Recognition of a DUF4124 protein by a two-helix minibinder

The target is a DUF4124 domain-containing protein from Neptunomonas. Its binding site combines short strands, the loops beside them and the faces of neighboring helices.

Target sequence: MPHNILPFIIALLLTSPIANAEIYKWKDENGKLHYSSTPRVLAPHIEEVKLQKLPVDRANANRQERLLNQKKRDIRRVEQDKQNEIRKEKHIQAEQKAMLKQEARDKDMCEKYKQRYTKYKNNGVKGINLATGKKQKLKGAAARNAIQDAKENVELFCK

Starting minibinder sequence: QKVPADIPDYGDDNAEEWFNYLVALLERAIANGDSETIIANLIKWTLIYGEKAREKREREARQ

Predicted starting complex, target first:
């Protein structure tokens, strides 16, 4: 029942939301002043106050609204700065994770080439002869080149 | 440039490195017109180490 109202005092302002702030004033039987943005037609002695504006009250309301809006903007700025800091932290963490992953790969390569070089030096170089298609121990330049390559990779990855 | 007849075997623990090396040698052998025997043996070993590299990746994914 959105229209259930007291017998003397009700109306809904149906003008545009940016309408002038027309204020209706009336006194009750005890002389108490009442204000409403909606007119009352229930009693003939209700006097429409011809205040097109209440300049003092409206100026105060506008001042309070500006202060509230300024505080809201400041809060939004702080929230934006907080979100920017969170983004920067996430980026730094991603970079650190990528660096640690690369460092772990380099350590794995270092160990791999150390083991390969040691195996070649101690046991010789196992290989494949592509003319026969069979595995065999390499000799001569092929073996020397494989050993040198392993040595160079140790120097590259073990820093 | 021709593919060397003797190439190192990096072993099963390095199967992916070995597979990539064999693929590069196979491409080179085809481009240079190396012998039919060289190309056939490169295909054989490339397929063997391709399977071994896949198996190694599957083992490591379970860790």
């Amino acid at each position: 029942m959105p229209h259930n109202i007291l017998p003397f005092i009700i109306a809904l302002l149906l003008t545009s939301p940016i309408a002038n702030a027309e204020i209706y004033k009336w006194k009750d039987e005890n002389g108490k002043l009442h204000y409403s943005s909606t007119p009352r037609v229930l009693a003939p002695h209700i006097e429409e106050v011809k205040l097109q504006k209440l300049p003092v009250d409206r100026a105060n309301a506008n001042r309070q609204e500006r202060l509230l809006n300024q505080k809201k903007r400041d809060i939004r700025r702080v929230e934006q700065d907080k979100q920017n800091e969170i983004r920067k932290e996430k980026h730094i963490q991603a970079e650190q994770k990528a660096m640690l992953k690369q460092e772990a790969r380099d350590k794995d390569m270092c160990e791999k080439y150390k083991q390969r070089y040691t195996k070649y030096k101690n046991n010789g170089v196992k290989g494949i002869n592509l003319a026969t298609g069979k595995k065999q121990k390499l000799k001569g330049a092929a073996a020397r080149n494989a050993i040198q390559d392993a040595k160079e990779n140790v120097e590259l990855f073990c820093k | 440039q021709k593919v060397p007849a003797d190439i190192p075997d990096y072993g099963d623990d390095n199967a992916e490195e070995w597979f990539n090396y064999l693929v590069a040698l196979l491409e080179r052998a085809i481009a240079n017109g190396d012998s039919e025997t060289i190309i056939a043996n490169l295909i054989k070993w490339t397929l063997i180490y391709g399977e071994k590299a896949r198996e190694k990746r599957e083992r490591e994914a379970r860790q």

The binder has 63 residues, and every residue numbered above 100 belongs to the target. The target offers an exposed backbone edge from K126 to L130, nonpolar side chains at I128, L130 and L138, and positive charges at K112, R116 and K135. Binder residues A5, I7 and D9 hydrogen bond along that edge. The binder's first helix brings E17 to K112 and R116, while its second covers the loop around L130.

All structures and all changes in binding described here come from computation, not experiment. Each round edits the working design, the best design so far.

Round 1 makes D9R+Y10K, and predicted affinity falls steeply. In the binder's loop, D9 forms a salt bridge with target K135 and Y10 rests against R116. The variant has no reliable binding pose, plausibly because both new side chains bring positive charge toward a surface that is already positive.

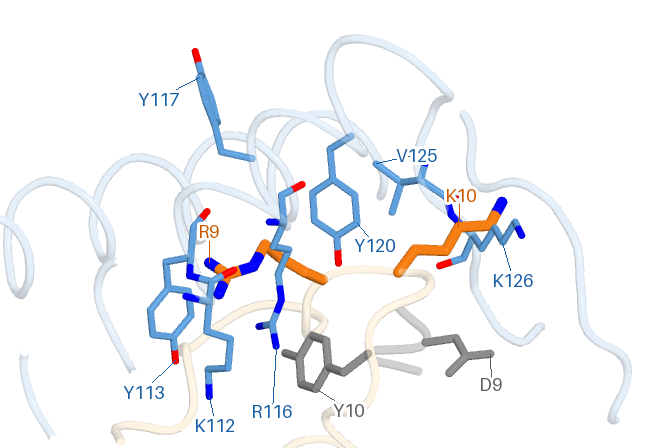
D9R+Y10K overlaid on the earlier pose near target K112, R116 and K126, with old side chains in gray, new ones in orange and target residues in blue. Here and below, any dashes link polar atoms that lie close in one sampled model; only those that persist from model to model count as bonds in the text.

In round 2, I7L+P8T+E17R gives a much poorer predicted binder, with no settled placement. The binder's strand originally fits I7 against target I128 and L130, and P8 against L138 and A146. Reshaping this strand may be costly, as may reversing the charge that pairs E17 with K112 and R116.

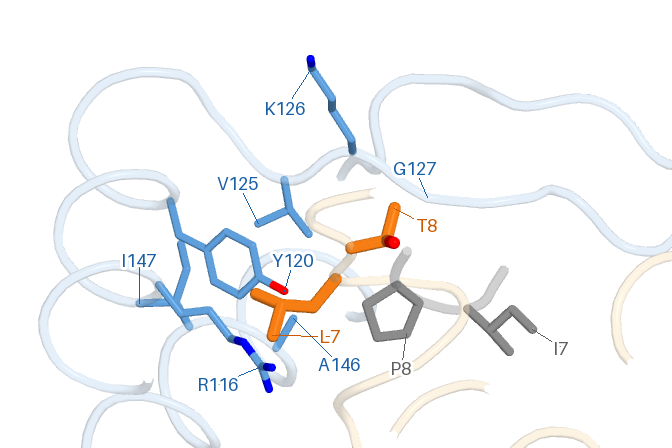
I7L+P8T superposed on the earlier pose, with target R116, K126, G127 and A146.

A5V+E17D+L42E+K44R, in round 3, is predicted to destabilize the complex severely. No dependable pose emerges. Aspartate keeps the charge of binder E17 but shortens its reach, and glutamate puts a charge where L42 meets the nonpolar target L130. Either seems more disruptive than the edits at A5, which bonds through its backbone, or at the peripheral K44.

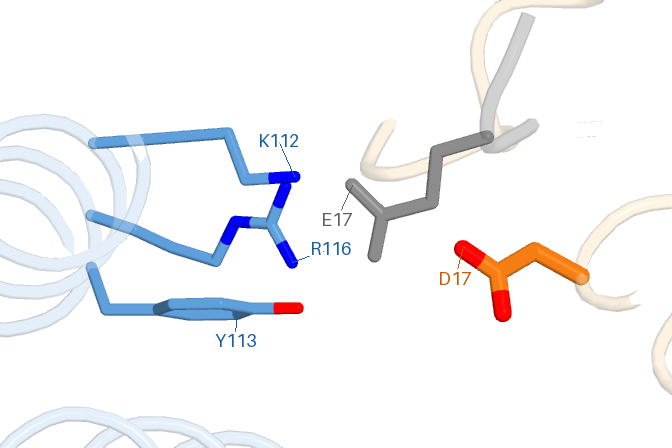
E17D placed on the earlier pose beside target K112, Y113 and R116.

Round 4 tries P4L+K44R+Y49I, which underperforms badly in silico. The original binder residues only graze target L130, G133 and K135, respectively, yet the variant cannot be placed with confidence. These slight contacts do not explain the loss.

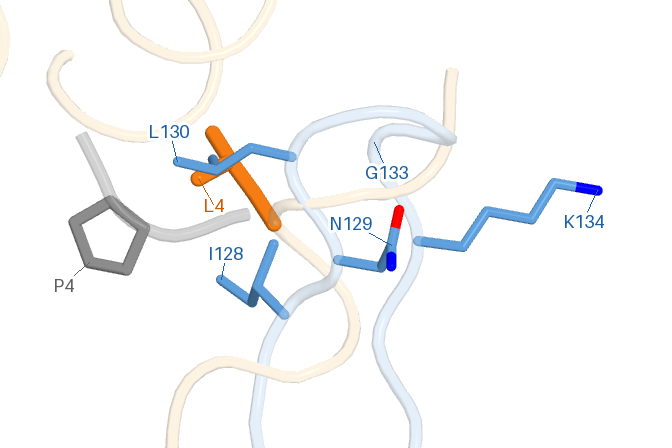
P4L overlaid on the earlier pose near target I128, N129 and L130.

With I38V+L42F in round 5, the binder is predicted to bind far more weakly, and its pose becomes uncertain. Both positions lie on its second helix and press against target L130. The replacements are still hydrophobic, one smaller and one larger, which suggests that shape matters here as well as nonpolar character.

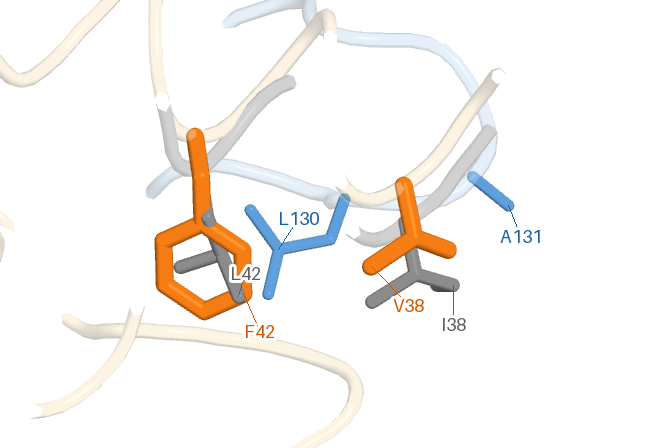
I38V+L42F with target L130 and A131.

Round 6 combines I7L+D9L+E17I, and predicted affinity drops sharply. No clear pose remains. Besides altering the branching at binder I7, the edits remove the carboxylates that pair with target K135, K112 and R116, a role that hydrocarbon side chains cannot fill.

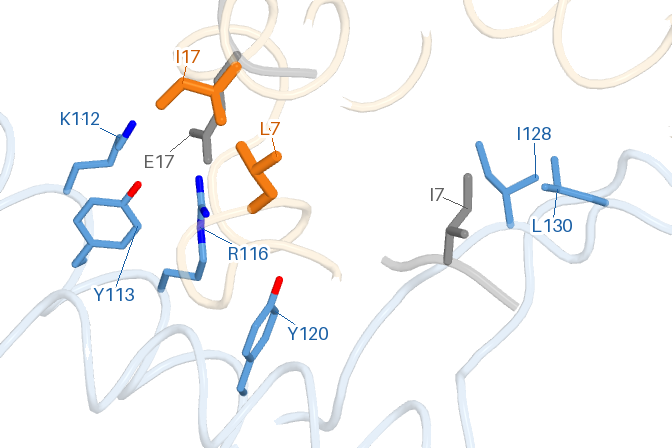
I7L+E17I on the earlier pose, with target K112, R116, I128 and L130.

In round 7, E17Q+N41L makes a far poorer predicted binder, again without a defined pose. Glutamine has roughly the size of binder E17 but lacks its charge. Leucine cannot reproduce the hydrogen bond from the N41 side chain to the backbone of target L130. Either loss could account for the result.

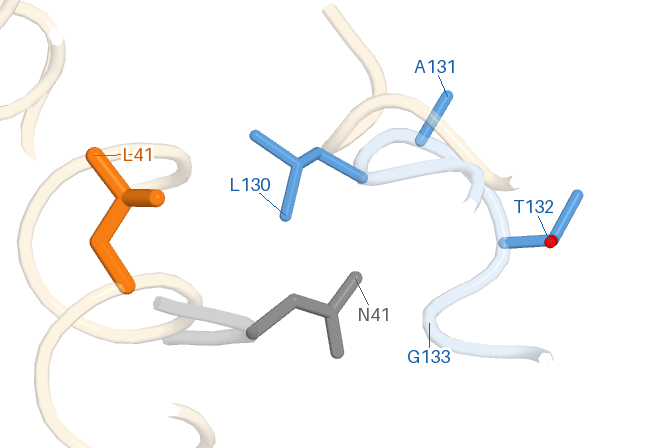
N41L superposed on the earlier pose at the target loop from L130 to G133.

Round 8 introduces A5Q+D9E+T37F+W45H, which is predicted to destabilize the complex greatly. On the binder's second helix, T37 touches target A131, while W45 lies across I128 and K135 and hydrogen bonds to the G133 backbone. Added bulk at 37 or a smaller ring at 45 may spoil this fit, but with no trustworthy pose, the edits flanking the strand remain suspects too.

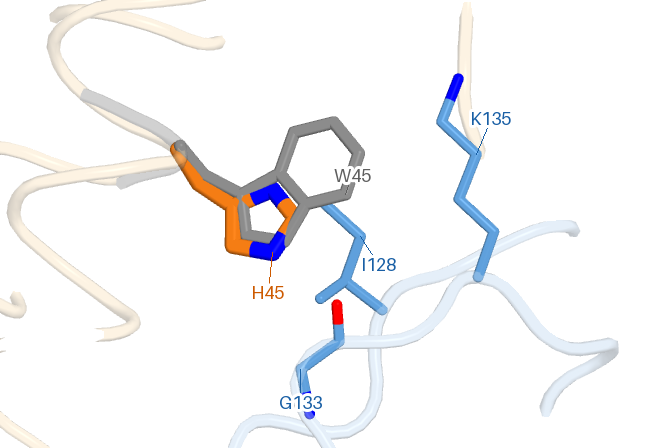
W45H set on the earlier pose beside target I128, G133 and K135.

I7A+P8G+E17R+N41H follows in round 9 and underperforms by a wide margin in silico. The edits strip nonpolar bulk from the binder's strand, put arginine opposite target K112 and R116, and replace the amide that bonds to L130. No pose is convincing, and the possible causes cannot be separated.

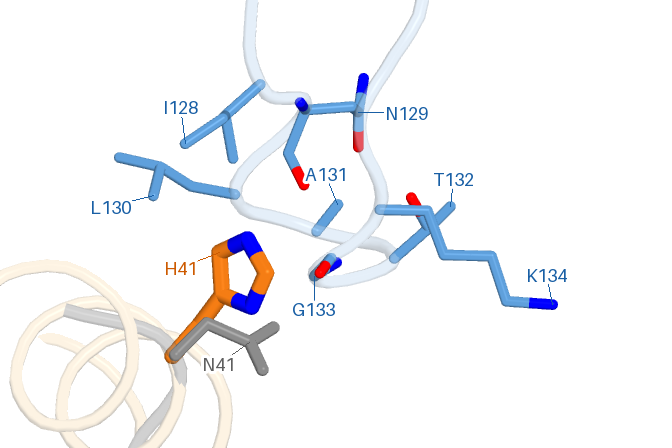
N41H on the earlier pose, with target residues I128 through K134.

Round 10 makes D6E+W45Y, and the binder is predicted to bind more tightly. In its strand, the longer E6 keeps the hydrogen bond to target Q136 and the contact with L138, but now leans on N129 instead of hydrogen bonding to it. Y45 preserves the packing on I128 and the bond to the G133 backbone, while giving up contact with K135. Like tryptophan, tyrosine joins a broad aromatic face to a hydrogen bond donor. The contacts show why the edits might be tolerated, though not why they help. Both enter the working design.

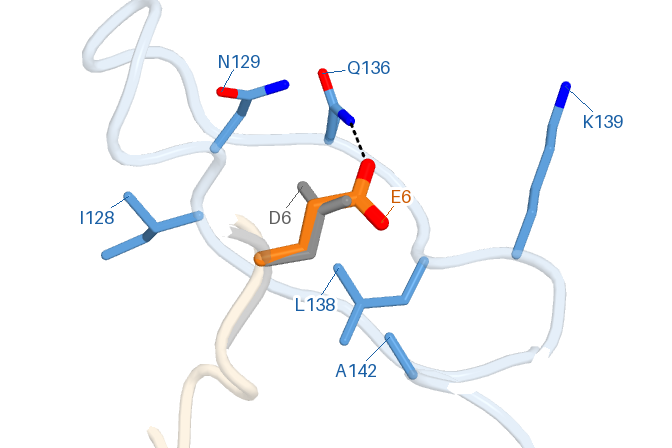
D6E among target N129, Q136 and L138.

In round 11, I7L+Y45R lowers predicted affinity markedly. Both new residues keep their predecessors' contacts, but binder R45 now sits close to the positive target K135. The salt bridge from D9 to K135 disappears, as does the packing of E6 on N129 and W18 on I128. Charge repulsion is a reasonable explanation, although I7L may contribute.

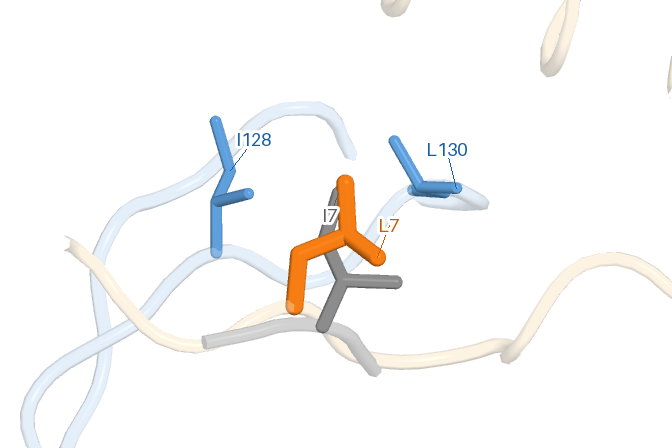
I7L beside target I128 and L130.

Round 12 tests D9N+Y10S+N41H+L42D, a much poorer predicted binder with no stable placement. The binder's loop loses the charge facing target K135 and the ring against R116. Around target L130, histidine replaces a hydrogen-bonding amide and aspartate replaces a nonpolar contact, where burying a charge is likely to be expensive.

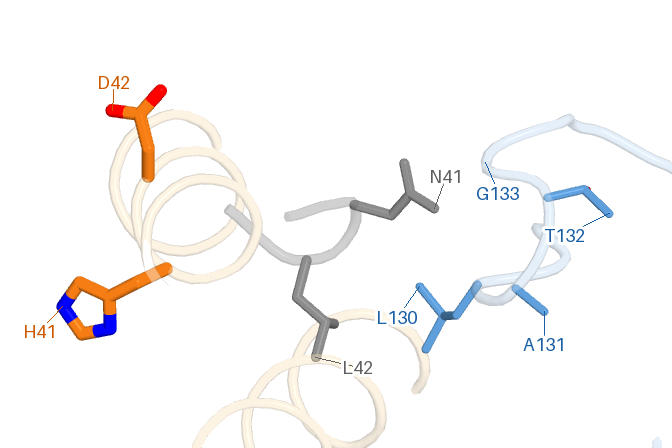
N41H+L42D overlaid on the earlier pose near target L130, A131 and G133.

D9Q+E17A, in round 13, is predicted to weaken binding drastically, and the pose is left unresolved. These edits neutralize the binder's partners for target K135, K112 and R116 and change no other position. This points to the importance of the acidic pair, without showing which member matters more.

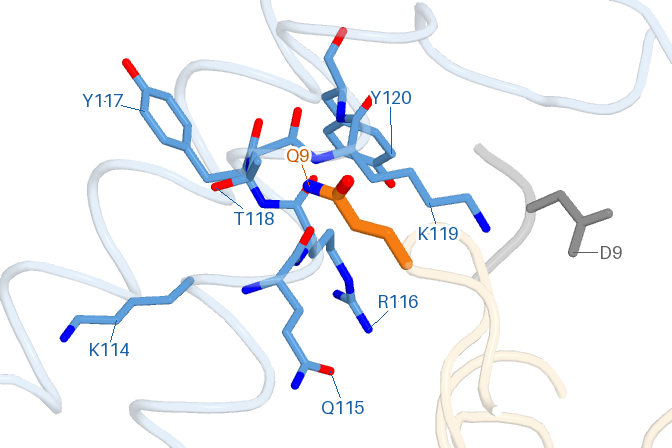
D9Q placed on the earlier pose, with target residues K114 through Y120.

Round 14 applies I7A+E17R+I38L, and predicted affinity falls far below that of the working design. Binder I7 and I38 both normally touch target L130, so the edits disturb its surroundings while reversing the charge opposite K112 and R116. No credible pose is available to distinguish these effects.

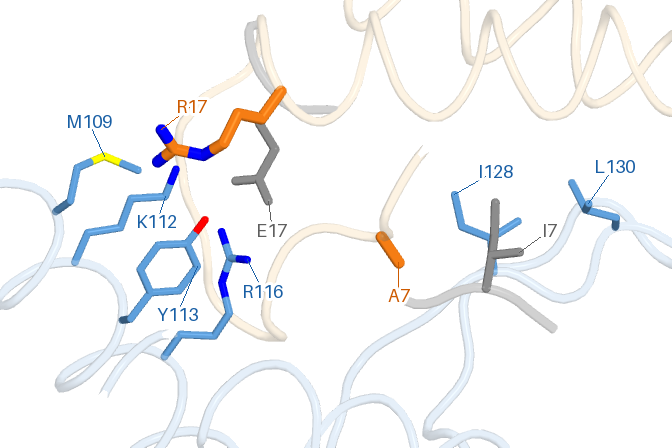
I7A+E17R superposed on the earlier pose, with target K112, R116, I128 and L130.

In round 15, A5N+N14D+E27I is predicted to stabilize the complex. Binder N14, in the loop before the first helix, only brushes target K112 and R116 in the working design. D14 packs against K112 and forms salt bridges with both, and nearby E17 gains a hydrogen bond to Y113. N5 retains the backbone bond to L130, I27 makes no lasting target contact, and E6 slips off N129. The added negative charge is the likeliest source of the gain, though it is not tested alone. All three edits are carried forward.

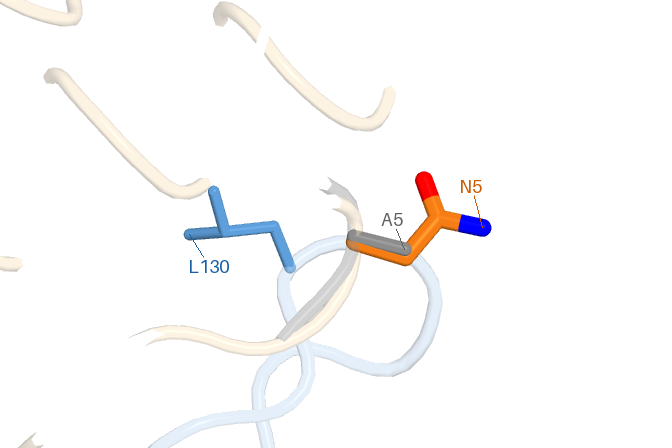
A5N next to target L130.

Round 16 makes P8Y+D14Y, which underperforms heavily in silico. Binder Y8 keeps the contacts with target L138 and A146 and adds a hydrogen bond to D149, while Y14 stays against K112 and bonds to Q115. However, the salt bridges of D14 vanish, and E17 loses its links to R116 and Y113. The new hydrogen bonds, and some extra packing by D9 and Y45, apparently cannot replace the lost charge pairing.

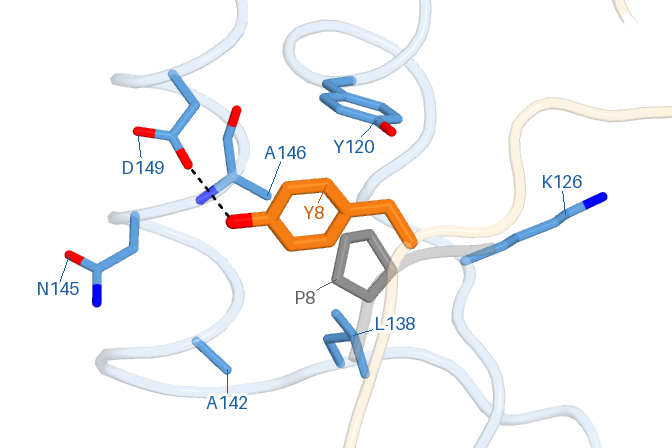
P8Y with target L138, A146 and D149.

With E6A+D9E in round 17, the binder is predicted to bind more weakly. E9 keeps the backbone bond to target K126 and the salt bridge with K135, and adds packing against I128 and K135. A6 loses the hydrogen bond to Q136 and scarcely reaches L138, so the shortened side chain at position 6 is the more probable cause.

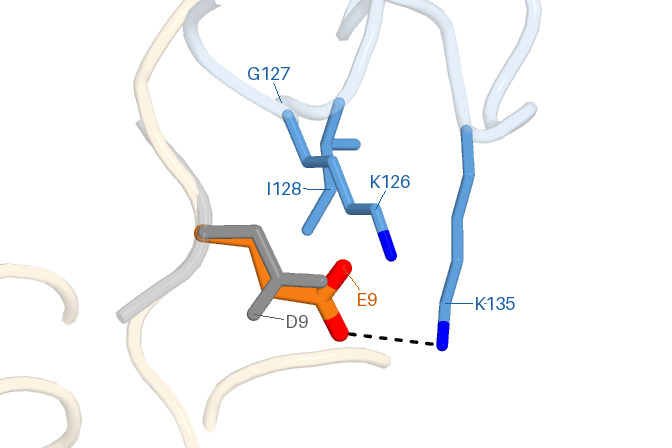
D9E beside target K126, G127, I128 and K135.

Round 18 brings D14Q+I38R+L42W, and predicted affinity plunges. The variant lacks a well-defined pose. It removes a binder charge facing target K112 and R116 and puts a long cation and a large ring beside L130, probably crowding a contact suited to aliphatic side chains.

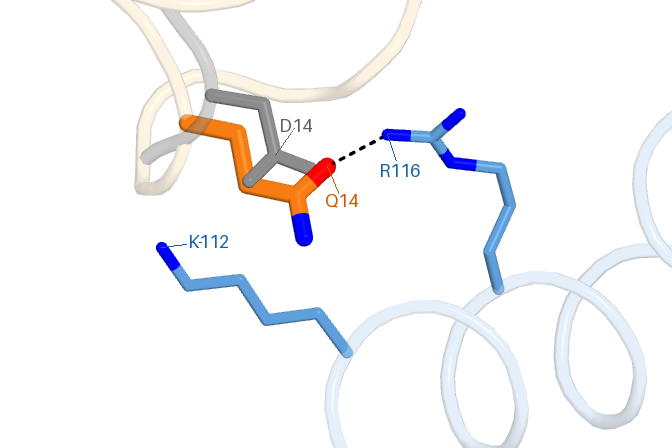
D14Q with target K112 and R116.

In round 19, W18M+A24S+N32S+E55R gives a better predicted binder. On the binder's first helix, W18 lies against target I128, whereas M18 hardly reaches it. Binder D9 now packs against I128, and Y45 against G133. The smaller methionine may let these residues settle closer, but the other three edits, at helical positions with no persistent target contact, could also contribute. All four are kept.

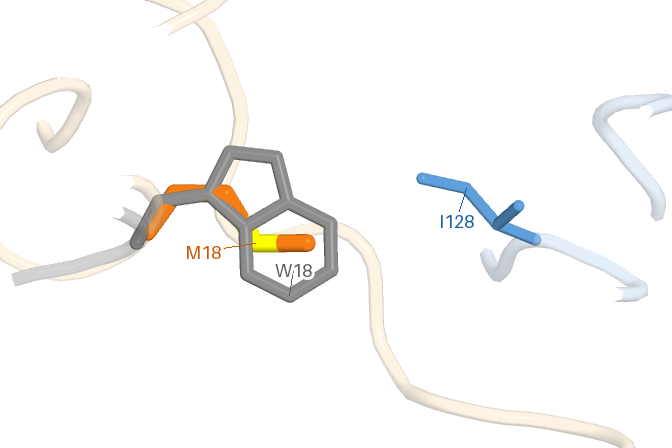
W18M near target I128.

The best design overall is that of round 19, carrying A5N+D6E+N14D+W18M+A24S+E27I+N32S+W45Y+E55R. It is a far better predicted binder than the starting design, and its interface is modelled with confidence.

Final sequence: QKVPNEIPDYGDDDAEEMFNYLVSLLIRAIASGDSETIIANLIKYTLIYGEKARRKREREARQ

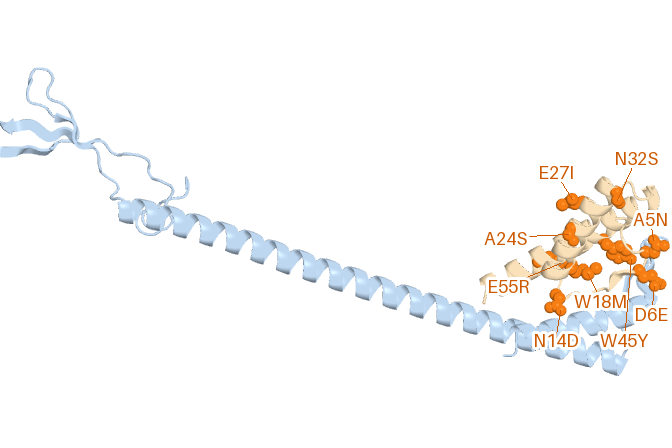
The whole final complex, with the target in pale blue, the binder in pale orange and side chains that differ from the start as orange spheres.

The predictions favor a binder that pairs its backbone with the target's exposed edge, through positions 5, 7 and 9 opposite L130, I128 and K126. Along this stretch, they favor isoleucine at 7, proline at 8 against L138 and A146, and a polar side chain at 6, such as glutamate, long enough to reach Q136. They also favor acidic residues opposite the target's positive charges, with D9 facing K135, and D14 and E17 facing K112 and R116, where Y10 adds packing. Every variant that replaces E17 fares much worse in silico, even with aspartate, although each carries other edits.

On the second helix, the preferred arrangement surrounds target L130 with the aliphatic I38 and L42, bonds N41 to its backbone and sets the small T37 against A131. Position 45 suits an aromatic donor such as tyrosine, which covers I128 and reaches the G133 backbone. Because the edits come in groups, these preferences remain inferences. Together they argue against positive charge near the target's K112, R116 and K135, against trading salt bridges for neutral contacts, and against charge or extra bulk at the positions that enclose L130.